The target is a PIN domain-containing protein from Pseudomonadota.

Target sequence: MIRVVYWDSDAFLALINEDKSASEMQGCNDVWAACEKGLVHIVTSTLTTAEVIHKKGTPKLDLSKRYLVSNFFRQDFISQKTLTREVAELARDVVWDSNIQPKDAVHVATCAYYRIRELHSFDSNLVKKGKINVSGFELIVQNPHGSAQSEFIVEDTKKFDG

Starting nanobody, numbered sequentially along the chain: QVQLVESGGGLVQPGGSLRLSCVDSRSTLSESILNWYRQAPGKERELVAALSIGGRAVYADSVKGRFTISRDNAKNTVYLQMRDLKPEDTAVYYCNLRDLGGPPLTPWGQGTQVTVSS

Predicted starting complex, target first:
Amino acid sequence: MIRVVYWDSDAFLALINEDKSASEMQGCNDVWAACEKGLVHIVTSTLTTAEVIHKKGTPKLDLSKRYLVSNFFRQDFISQKTLTREVAELARDVVWDSNIQPKDAVHVATCAYYRIRELHSFDSNLVKKGKINVSGFELIVQNPHGSAQSEFIVEDTKKFDG
Amino acid sequence: QVQLVESGGGLVQPGGSLRLSCVDSRSTLSESILNWYRQAPGKERELVAALSIGGRAVYADSVKGRFTISRDNAKNTVYLQMRDLKPEDTAVYYCNLRDLGGPPLTPWGQGTQVTVSS
Repeated sequence: MIRVVYWDSDAFLALINEDKSASEMQGCNDVWAACEKGLVHIVTSTLTTAEVIHKKGTPKLDLSKRYLVSNFFRQDFISQKTLTREVAELARDVVWDSNIQPKDAVHVATCAYYRIRELHSFDSNLVKKGKINVSGFELIVQNPHGSAQSEFIVEDTKKFDG
Repeated sequence: QVQLVESGGGLVQPGGSLRLSCVDSRSTLSESILNWYRQAPGKERELVAALSIGGRAVYADSVKGRFTISRDNAKNTVYLQMRDLKPEDTAVYYCNLRDLGGPPLTPWGQGTQVTVSS
């Protein structure tokens, strides 16, 4: 099965800024290379489009990197999902149930709504949650990382039912 | 109700060709990861081919170079073109979608039987 992962703005910014440790950057590059092979698909929110400028407390991206930002969202292995009312309401529930900041809750809710089990982030507050349950759907928050799965894996029909 | 209907199976000789079709009534193929699975008697269901939203195809090693997955969004149809068929390709073939437009709602269909007789 093609692996589906969610990337928040921090994951994209890591590729742009190249400011993570060698192992963390290898994780990002492994995901990107797998996407180019058609083995992985990245999902994100339209909220990410607005966020991929800087992290809180850092300078805005240099204008010379504007082209890189635009290029990410033109890739056909990246889907941006509109922040709908349904997702926003789910995000509000996430804030109440998991004590997650509203901005991060949008990313979590987008994962749950689209049944995406892997949320990739470098946000320490979000990553330290580890596993998050949203109305019976469990997702895992980790740094971007590759998979040893370069082959198809036959999955149980239960995974499709959510 | 949403239904996936597989068709195009049959009896063929080794080296023959078939084109399987799968029709989706929902018209969301452009937002879906598309899959073909097969299940031989006494074996587990295995993934044969997948097509990403961006149109990249991935194949099981056993069918690479012989099978081609494709889609026609205007007809809401997924295809599996099978060439150079072998006895080990004998199975019931199923299509499946991972619809990223909402919660997954695609149950397994009845499938279509492919029999390659030596």

All structures and binding outcomes here are computed predictions, and none has been measured.

## Arg98 to Glu

The binder's Arg98, in CDR3, rests against target Val4 and hydrogen-bonds to the backbone of target Arg115. With Glu here, would binding get stronger?

Result: No, it is predicted to weaken, so the starting design remains our template. No reliable binding arrangement emerges. Charged Glu cannot donate a side-chain hydrogen bond as Arg can, which may contribute.

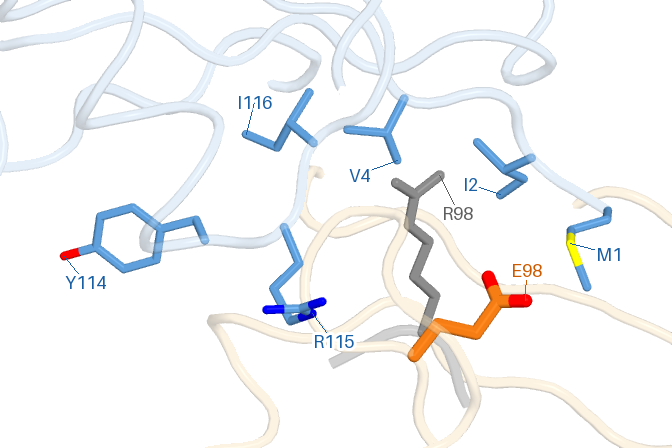
Arg98 to Glu, with the old side chain gray, the new one orange, and target residues including Val4 and Arg115 blue. The close-ups each come from a single predicted structure, whose polar contacts are dashed; a bond that most other predictions lack is treated as absent in the text.

## Arg56 to Lys, Gly101 to Tyr

In CDR2, Arg56 touches target Gly38 and forms a salt bridge with Asp76. CDR3's Gly101 grazes target Lys81 and Tyr114. Is this mutant worse than the template?

Result: Yes, predicted binding is worse. The binder's placement is uncertain, and neither mutation can be blamed individually.

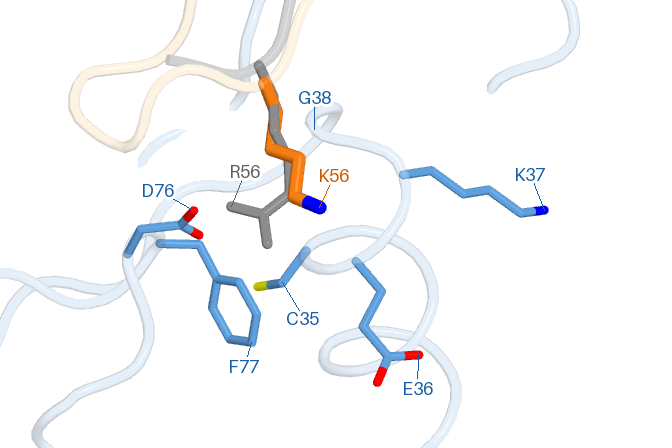
Arg56 to Lys, with target Gly38 and Asp76.

## Pro104 to Gly

Pro104, in CDR3, only brushes target Phe160. Does binding rise with Gly in its place?

Result: Yes, predicted binding rises sharply, and this mutant becomes the template. Gly104 makes no lasting target contact, so contacts do not explain the gain. Removing proline's rigid ring may let the loop settle more comfortably.

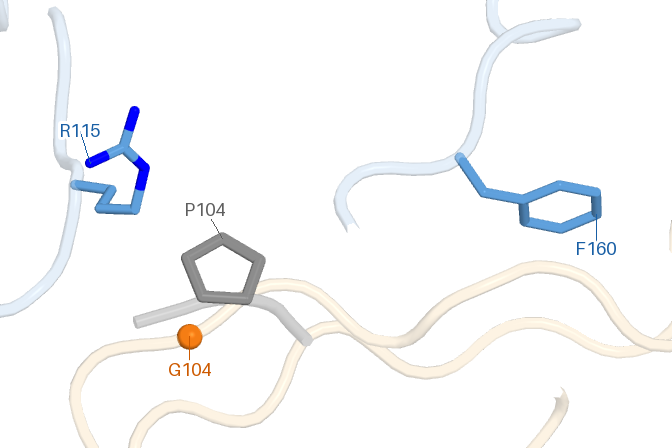
Pro104 to Gly, with target Arg115 and Phe160.

## Ile53 to Pro, Gly102 to Pro

CDR2's Ile53 leans on target His41, while CDR3's Gly102 skims target Tyr114. Should we prioritize this pair of prolines?

Result: No, modelled binding falls steeply. Pro53 still meets His41 and Pro102 has no stable partner, but the binder shifts, and its Leu47 and Val58 lose target Phe152. Either proline could be restricting its loop unfavorably.

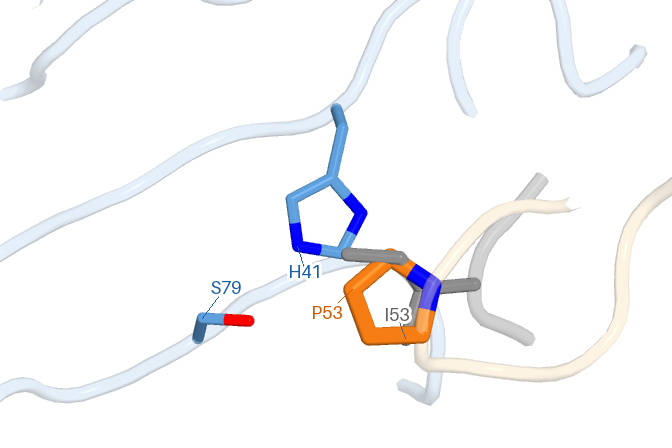
Ile53 to Pro, with target His41 and Ser79.

## Pro103 to Ser, Leu105 to Phe

Within CDR3, Pro103 lightly touches target Tyr113 and Arg115, and Leu105 has no consistent contact. What would you expect these mutations to do?

Result: Probably weaken binding, according to the prediction. Ser103 grazes target Arg115, and Phe105 grazes target Asp156. The binder moves, again parting its Leu47 and Val58 from target Phe152, which may explain the loss.

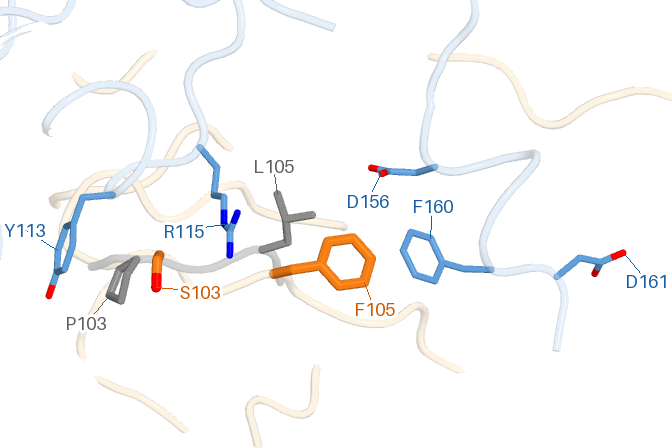
Pro103 to Ser and Leu105 to Phe, with target Tyr113, Arg115 and Asp156.

## Glu31 to Gln, Gly54 to His

CDR1's Glu31 forms a salt bridge with target Lys81, and CDR2's Gly54 just reaches target Asp76. Would a binder carrying both mutations hold more tightly?

Result: No, it is predicted to bind far more weakly, with no dependable placement. Gln removes the charge needed for the salt bridge, and His adds bulk where there was no side chain. Either could be responsible.

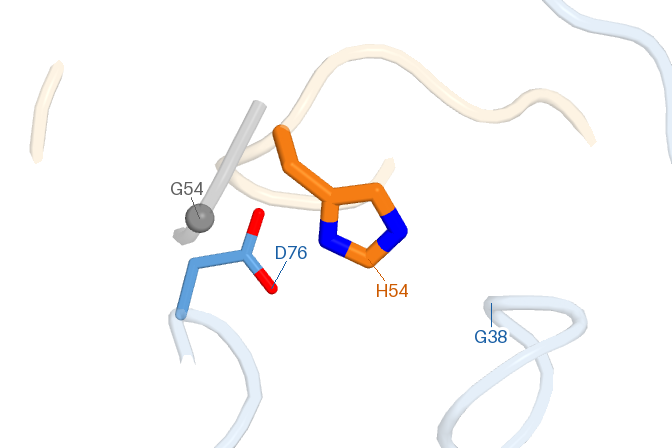
Gly54 to His, with target Gly38 and Asp76.

## Ile33 to Phe, Leu105 to Ile

Ile33, in CDR1, sits against target Ile2, while the binder's Leu105 has no regular target partner. Does this mutant bind worse than the template?

Result: Yes, far worse in the prediction, and no convincing complex forms. An aromatic ring may be too large beside Ile2, though its effect is not separated from that of Ile105.

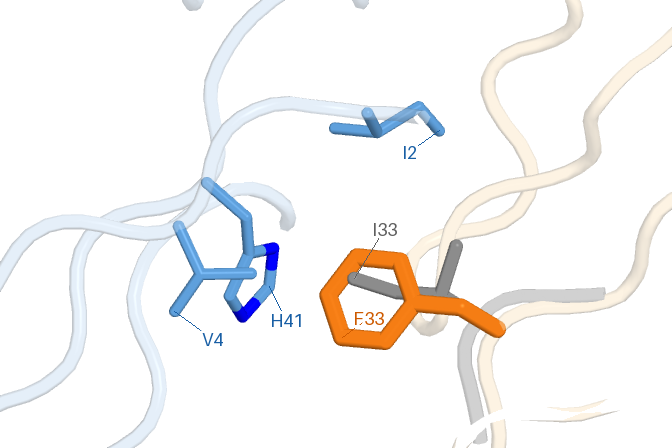
Ile33 to Phe, with target Ile2, Val4 and His41.

## Ile33 to Phe, Val58 to Phe

Now the same mutation beside target Ile2 accompanies one at CDR2's Val58, which contacts target Gly38, Leu39 and Phe152. Does binding rise?

Result: No, computed binding falls heavily, and the arrangement is again uncertain. Both Phe33 mutants fare badly, suggesting crowding there, although neither tests it alone.

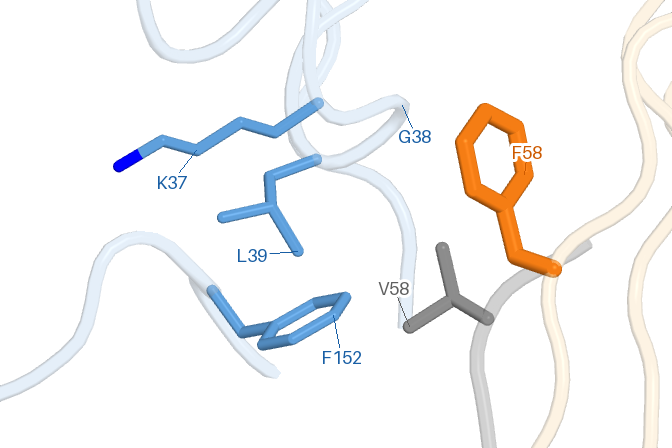
Val58 to Phe, with target Gly38, Leu39 and Phe152.

## Leu34 to Ser, Arg98 to Tyr

CDR1's Leu34 makes no persistent target contact, whereas Arg98 engages target Val4 and the Arg115 backbone. Does this mutant deserve priority?

Result: No, predicted binding falls. Tyr98 hydrogen-bonds to the backbones of target Tyr114 and Arg115 but lacks the Val4 packing, and Ser34 stays unengaged. The cost might lie in that lost packing, or in weaker support for the nanobody's fold without Leu34.

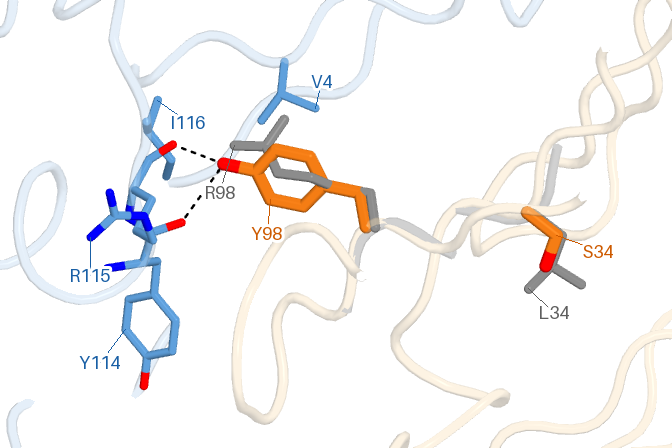
Leu34 to Ser and Arg98 to Tyr, with target Val4, Tyr114 and Arg115.

## Leu51 to Ala, Leu100 to Met

CDR2's Leu51 brushes target Ile2. CDR3's Leu100 nestles against target Val4 and makes a backbone hydrogen bond to target Lys81. What, if anything, should these mutations do?

Result: They are expected to weaken binding greatly. Ala51 still brushes Ile2, and Met100 keeps the hydrogen bond but loses Val4. Branched Leu may fit that hydrophobic spot better, though shortening residue 51 could also matter.

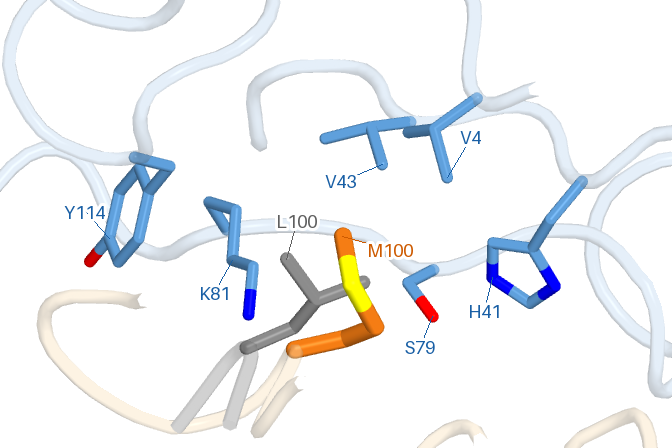
Leu100 to Met, with target Val4 and Lys81.

## Arg98 to Ile

The template's Arg98 still touches target Val4 and bonds to the Arg115 backbone. Would Ile, with no other change, strengthen binding?

Result: No, predicted binding becomes much weaker, without a trustworthy arrangement. Ile has no hydrogen-bonding side chain, and this particular template appears to depend on what Arg provides.

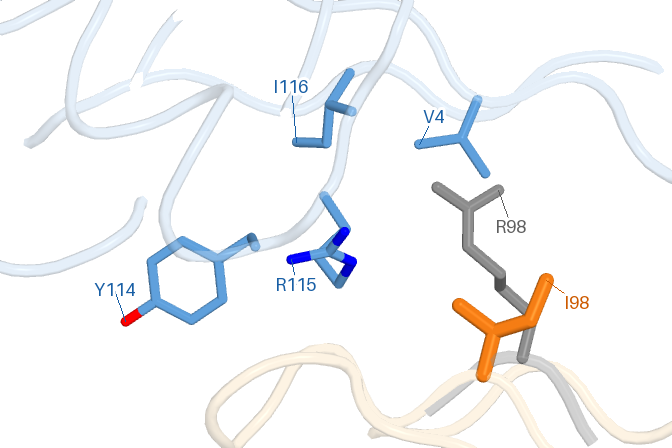
Arg98 to Ile, with target Val4, Tyr114 and Arg115.

## Val58 to His, Thr106 to Asn

The binder's Val58 lies against target Gly38, Leu39 and Phe152, while CDR3's Thr106 has no sustained contact. Is this mutant a poorer binder than the template?

Result: No, it is predicted to be better and becomes the template. His58 contacts target Ile2, Gly38 and Leu39 and hydrogen-bonds to the Lys37 and Gly38 backbones. The binder's Ser52 gains target Gly38, its Arg56 gains target Lys37, and its Arg98 trades target Val4 for a bond to the Tyr114 backbone. Asn106 stays unengaged, so a ring that both packs and hydrogen-bonds is a plausible explanation, though His58 is not tested alone.

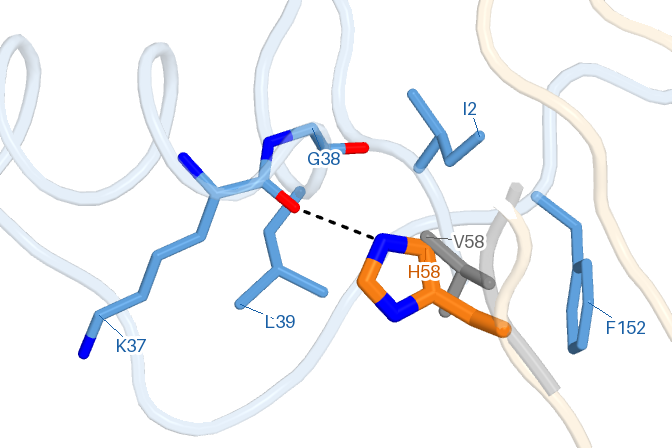
Val58 to His, with target Ile2, Lys37, Gly38 and Leu39.

## Arg98 to Ile, Leu105 to Arg

The binder's Arg98 now bonds to the backbones of target Tyr114 and Arg115, and its Leu105 remains without a steady partner. Does binding rise after these mutations?

Result: Yes, modelled binding rises, giving a new template. Ile98 packs against target Phe152, and the binder's Gly104 gains a backbone-to-backbone hydrogen bond with target Tyr113, perhaps replacing the lost anchoring. Arg105 makes no lasting contact. Since Ile98 fared badly earlier, its effect seems to depend on Arg105, the changed template, or both.

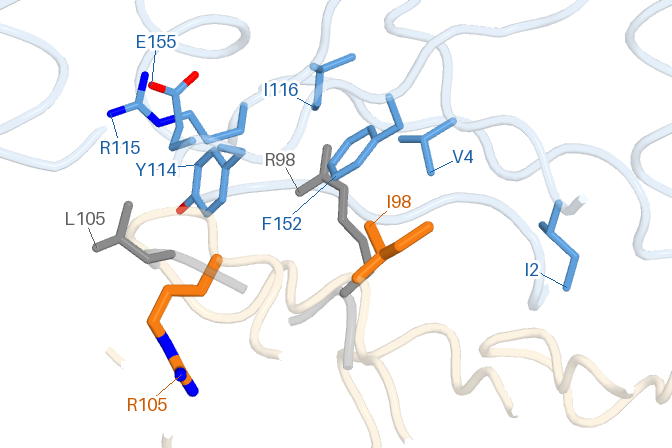
Arg98 to Ile and Leu105 to Arg, with target Tyr114, Arg115 and Phe152.

## Ile98 to Met, Gly104 to Tyr

These mutations alter the binder residues that now meet target Phe152 and the Tyr113 backbone, respectively. Should this mutant be among the first we make?

Result: No, computed binding drops sharply. Met98 only grazes target Val4, Tyr104 has no stable contact, and the binder shifts, bringing its framework Leu47 onto target Phe152. Losing both CDR3 contacts probably outweighs that gain, and Tyr may disfavor a backbone shape open to Gly.

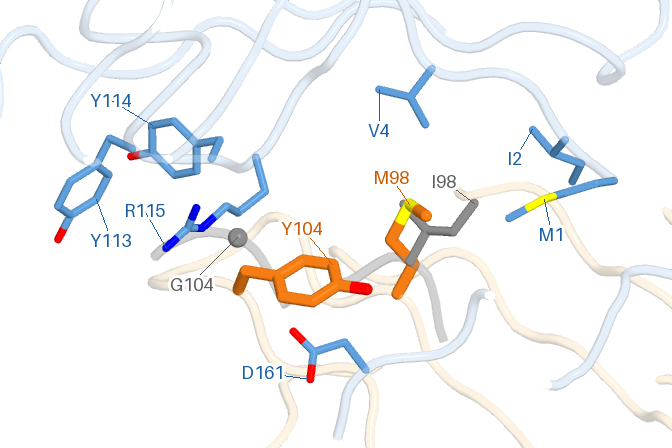
Ile98 to Met and Gly104 to Tyr, with target Val4 and Tyr113.

## Ile53 to Ala

The binder's Ile53 rests on target His41. What would you expect from trimming it to Ala?

Result: Much weaker binding is predicted, and the binder cannot be placed with confidence. A lone methyl group is probably too small to cover His41 as Ile does.

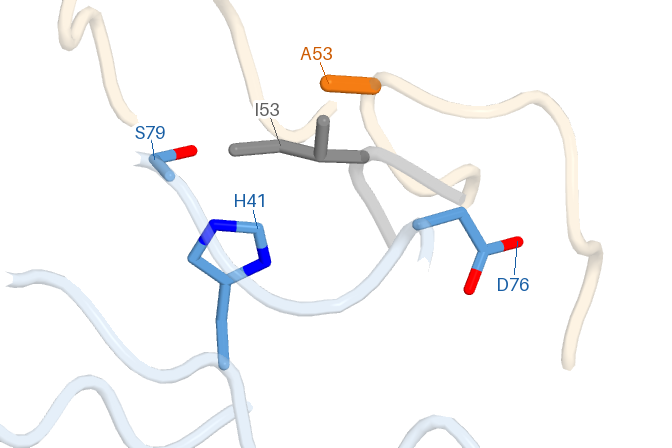
Ile53 to Ala, with target His41, Asp76 and Ser79.

## Ile53 to Pro

Take the same binder residue against target His41 and introduce Pro, this time alone. Would binding get stronger?

Result: No, it is predicted to weaken greatly. Pro53 keeps His41, but other contacts rearrange. The binder's Ile33 and Tyr37 gain target His41 and Met1, respectively, and its Leu47 moves from target Met1 to Ile2. Its Arg56 loses target Lys37, and its His58 loses target Ile2. Pro may distort CDR2 even while preserving its own contact.

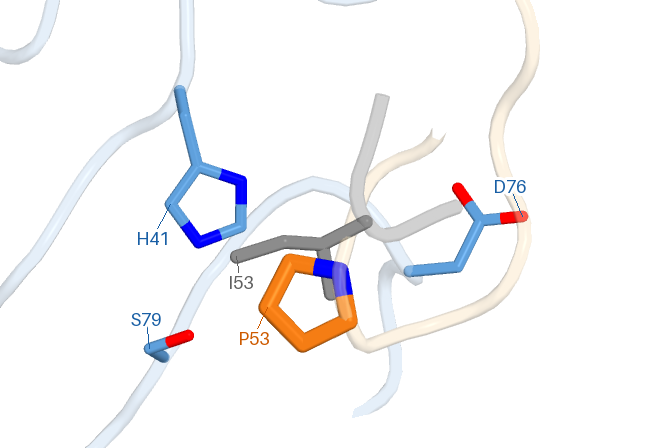
Ile53 to Pro, with target His41, Asp76 and Ser79.

## What the target wants

The best design carries Val58 to His, Arg98 to Ile, Pro104 to Gly, Leu105 to Arg and Thr106 to Asn. It is predicted to bind far better than the start, with a confidently modelled interface.

Final sequence: QVQLVESGGGLVQPGGSLRLSCVDSRSTLSESILNWYRQAPGKERELVAALSIGGRAHYADSVKGRFTISRDNAKNTVYLQMRDLKPEDTAVYYCNLIDLGGPGRNPWGQGTQVTVSS

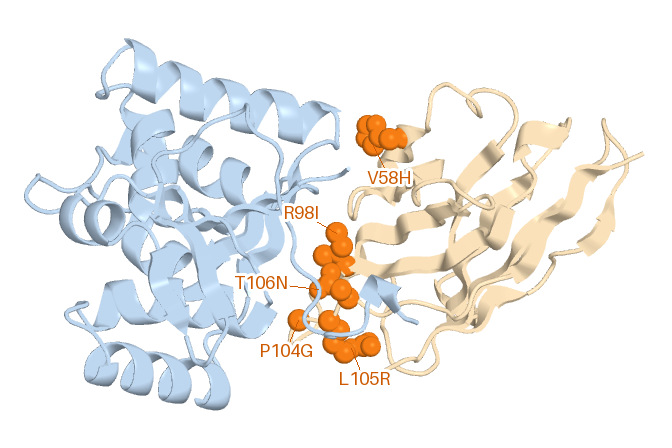
The final complex, with the target pale blue, the binder pale orange, and side chains that differ from the start as orange spheres.

The predictions favor aliphatic packing: binder Ile33 and Ala50 on target Ile2, Leu47 on target Met1, Ile53 on target His41 and, in the final context, Ile98 on target Phe152. The binder's Glu31 offers a negative charge to target Lys81, which also takes a backbone hydrogen bond from Leu100. In CDR2, Arg56 and His58 combine packing with hydrogen bonds to the target backbone from Glu36 to Gly38. In CDR3, Pro103 and a flexible Gly104 meet target Tyr113.

The predictions argue most directly against Ala or Pro at binder position 53. Paired mutations also caution against Phe at 33, losing the charge at 31, Met at 100 and bulk at 104. Position 98 is best judged together with the rest of the binder, since Ile appears there in both a large predicted loss and a predicted gain.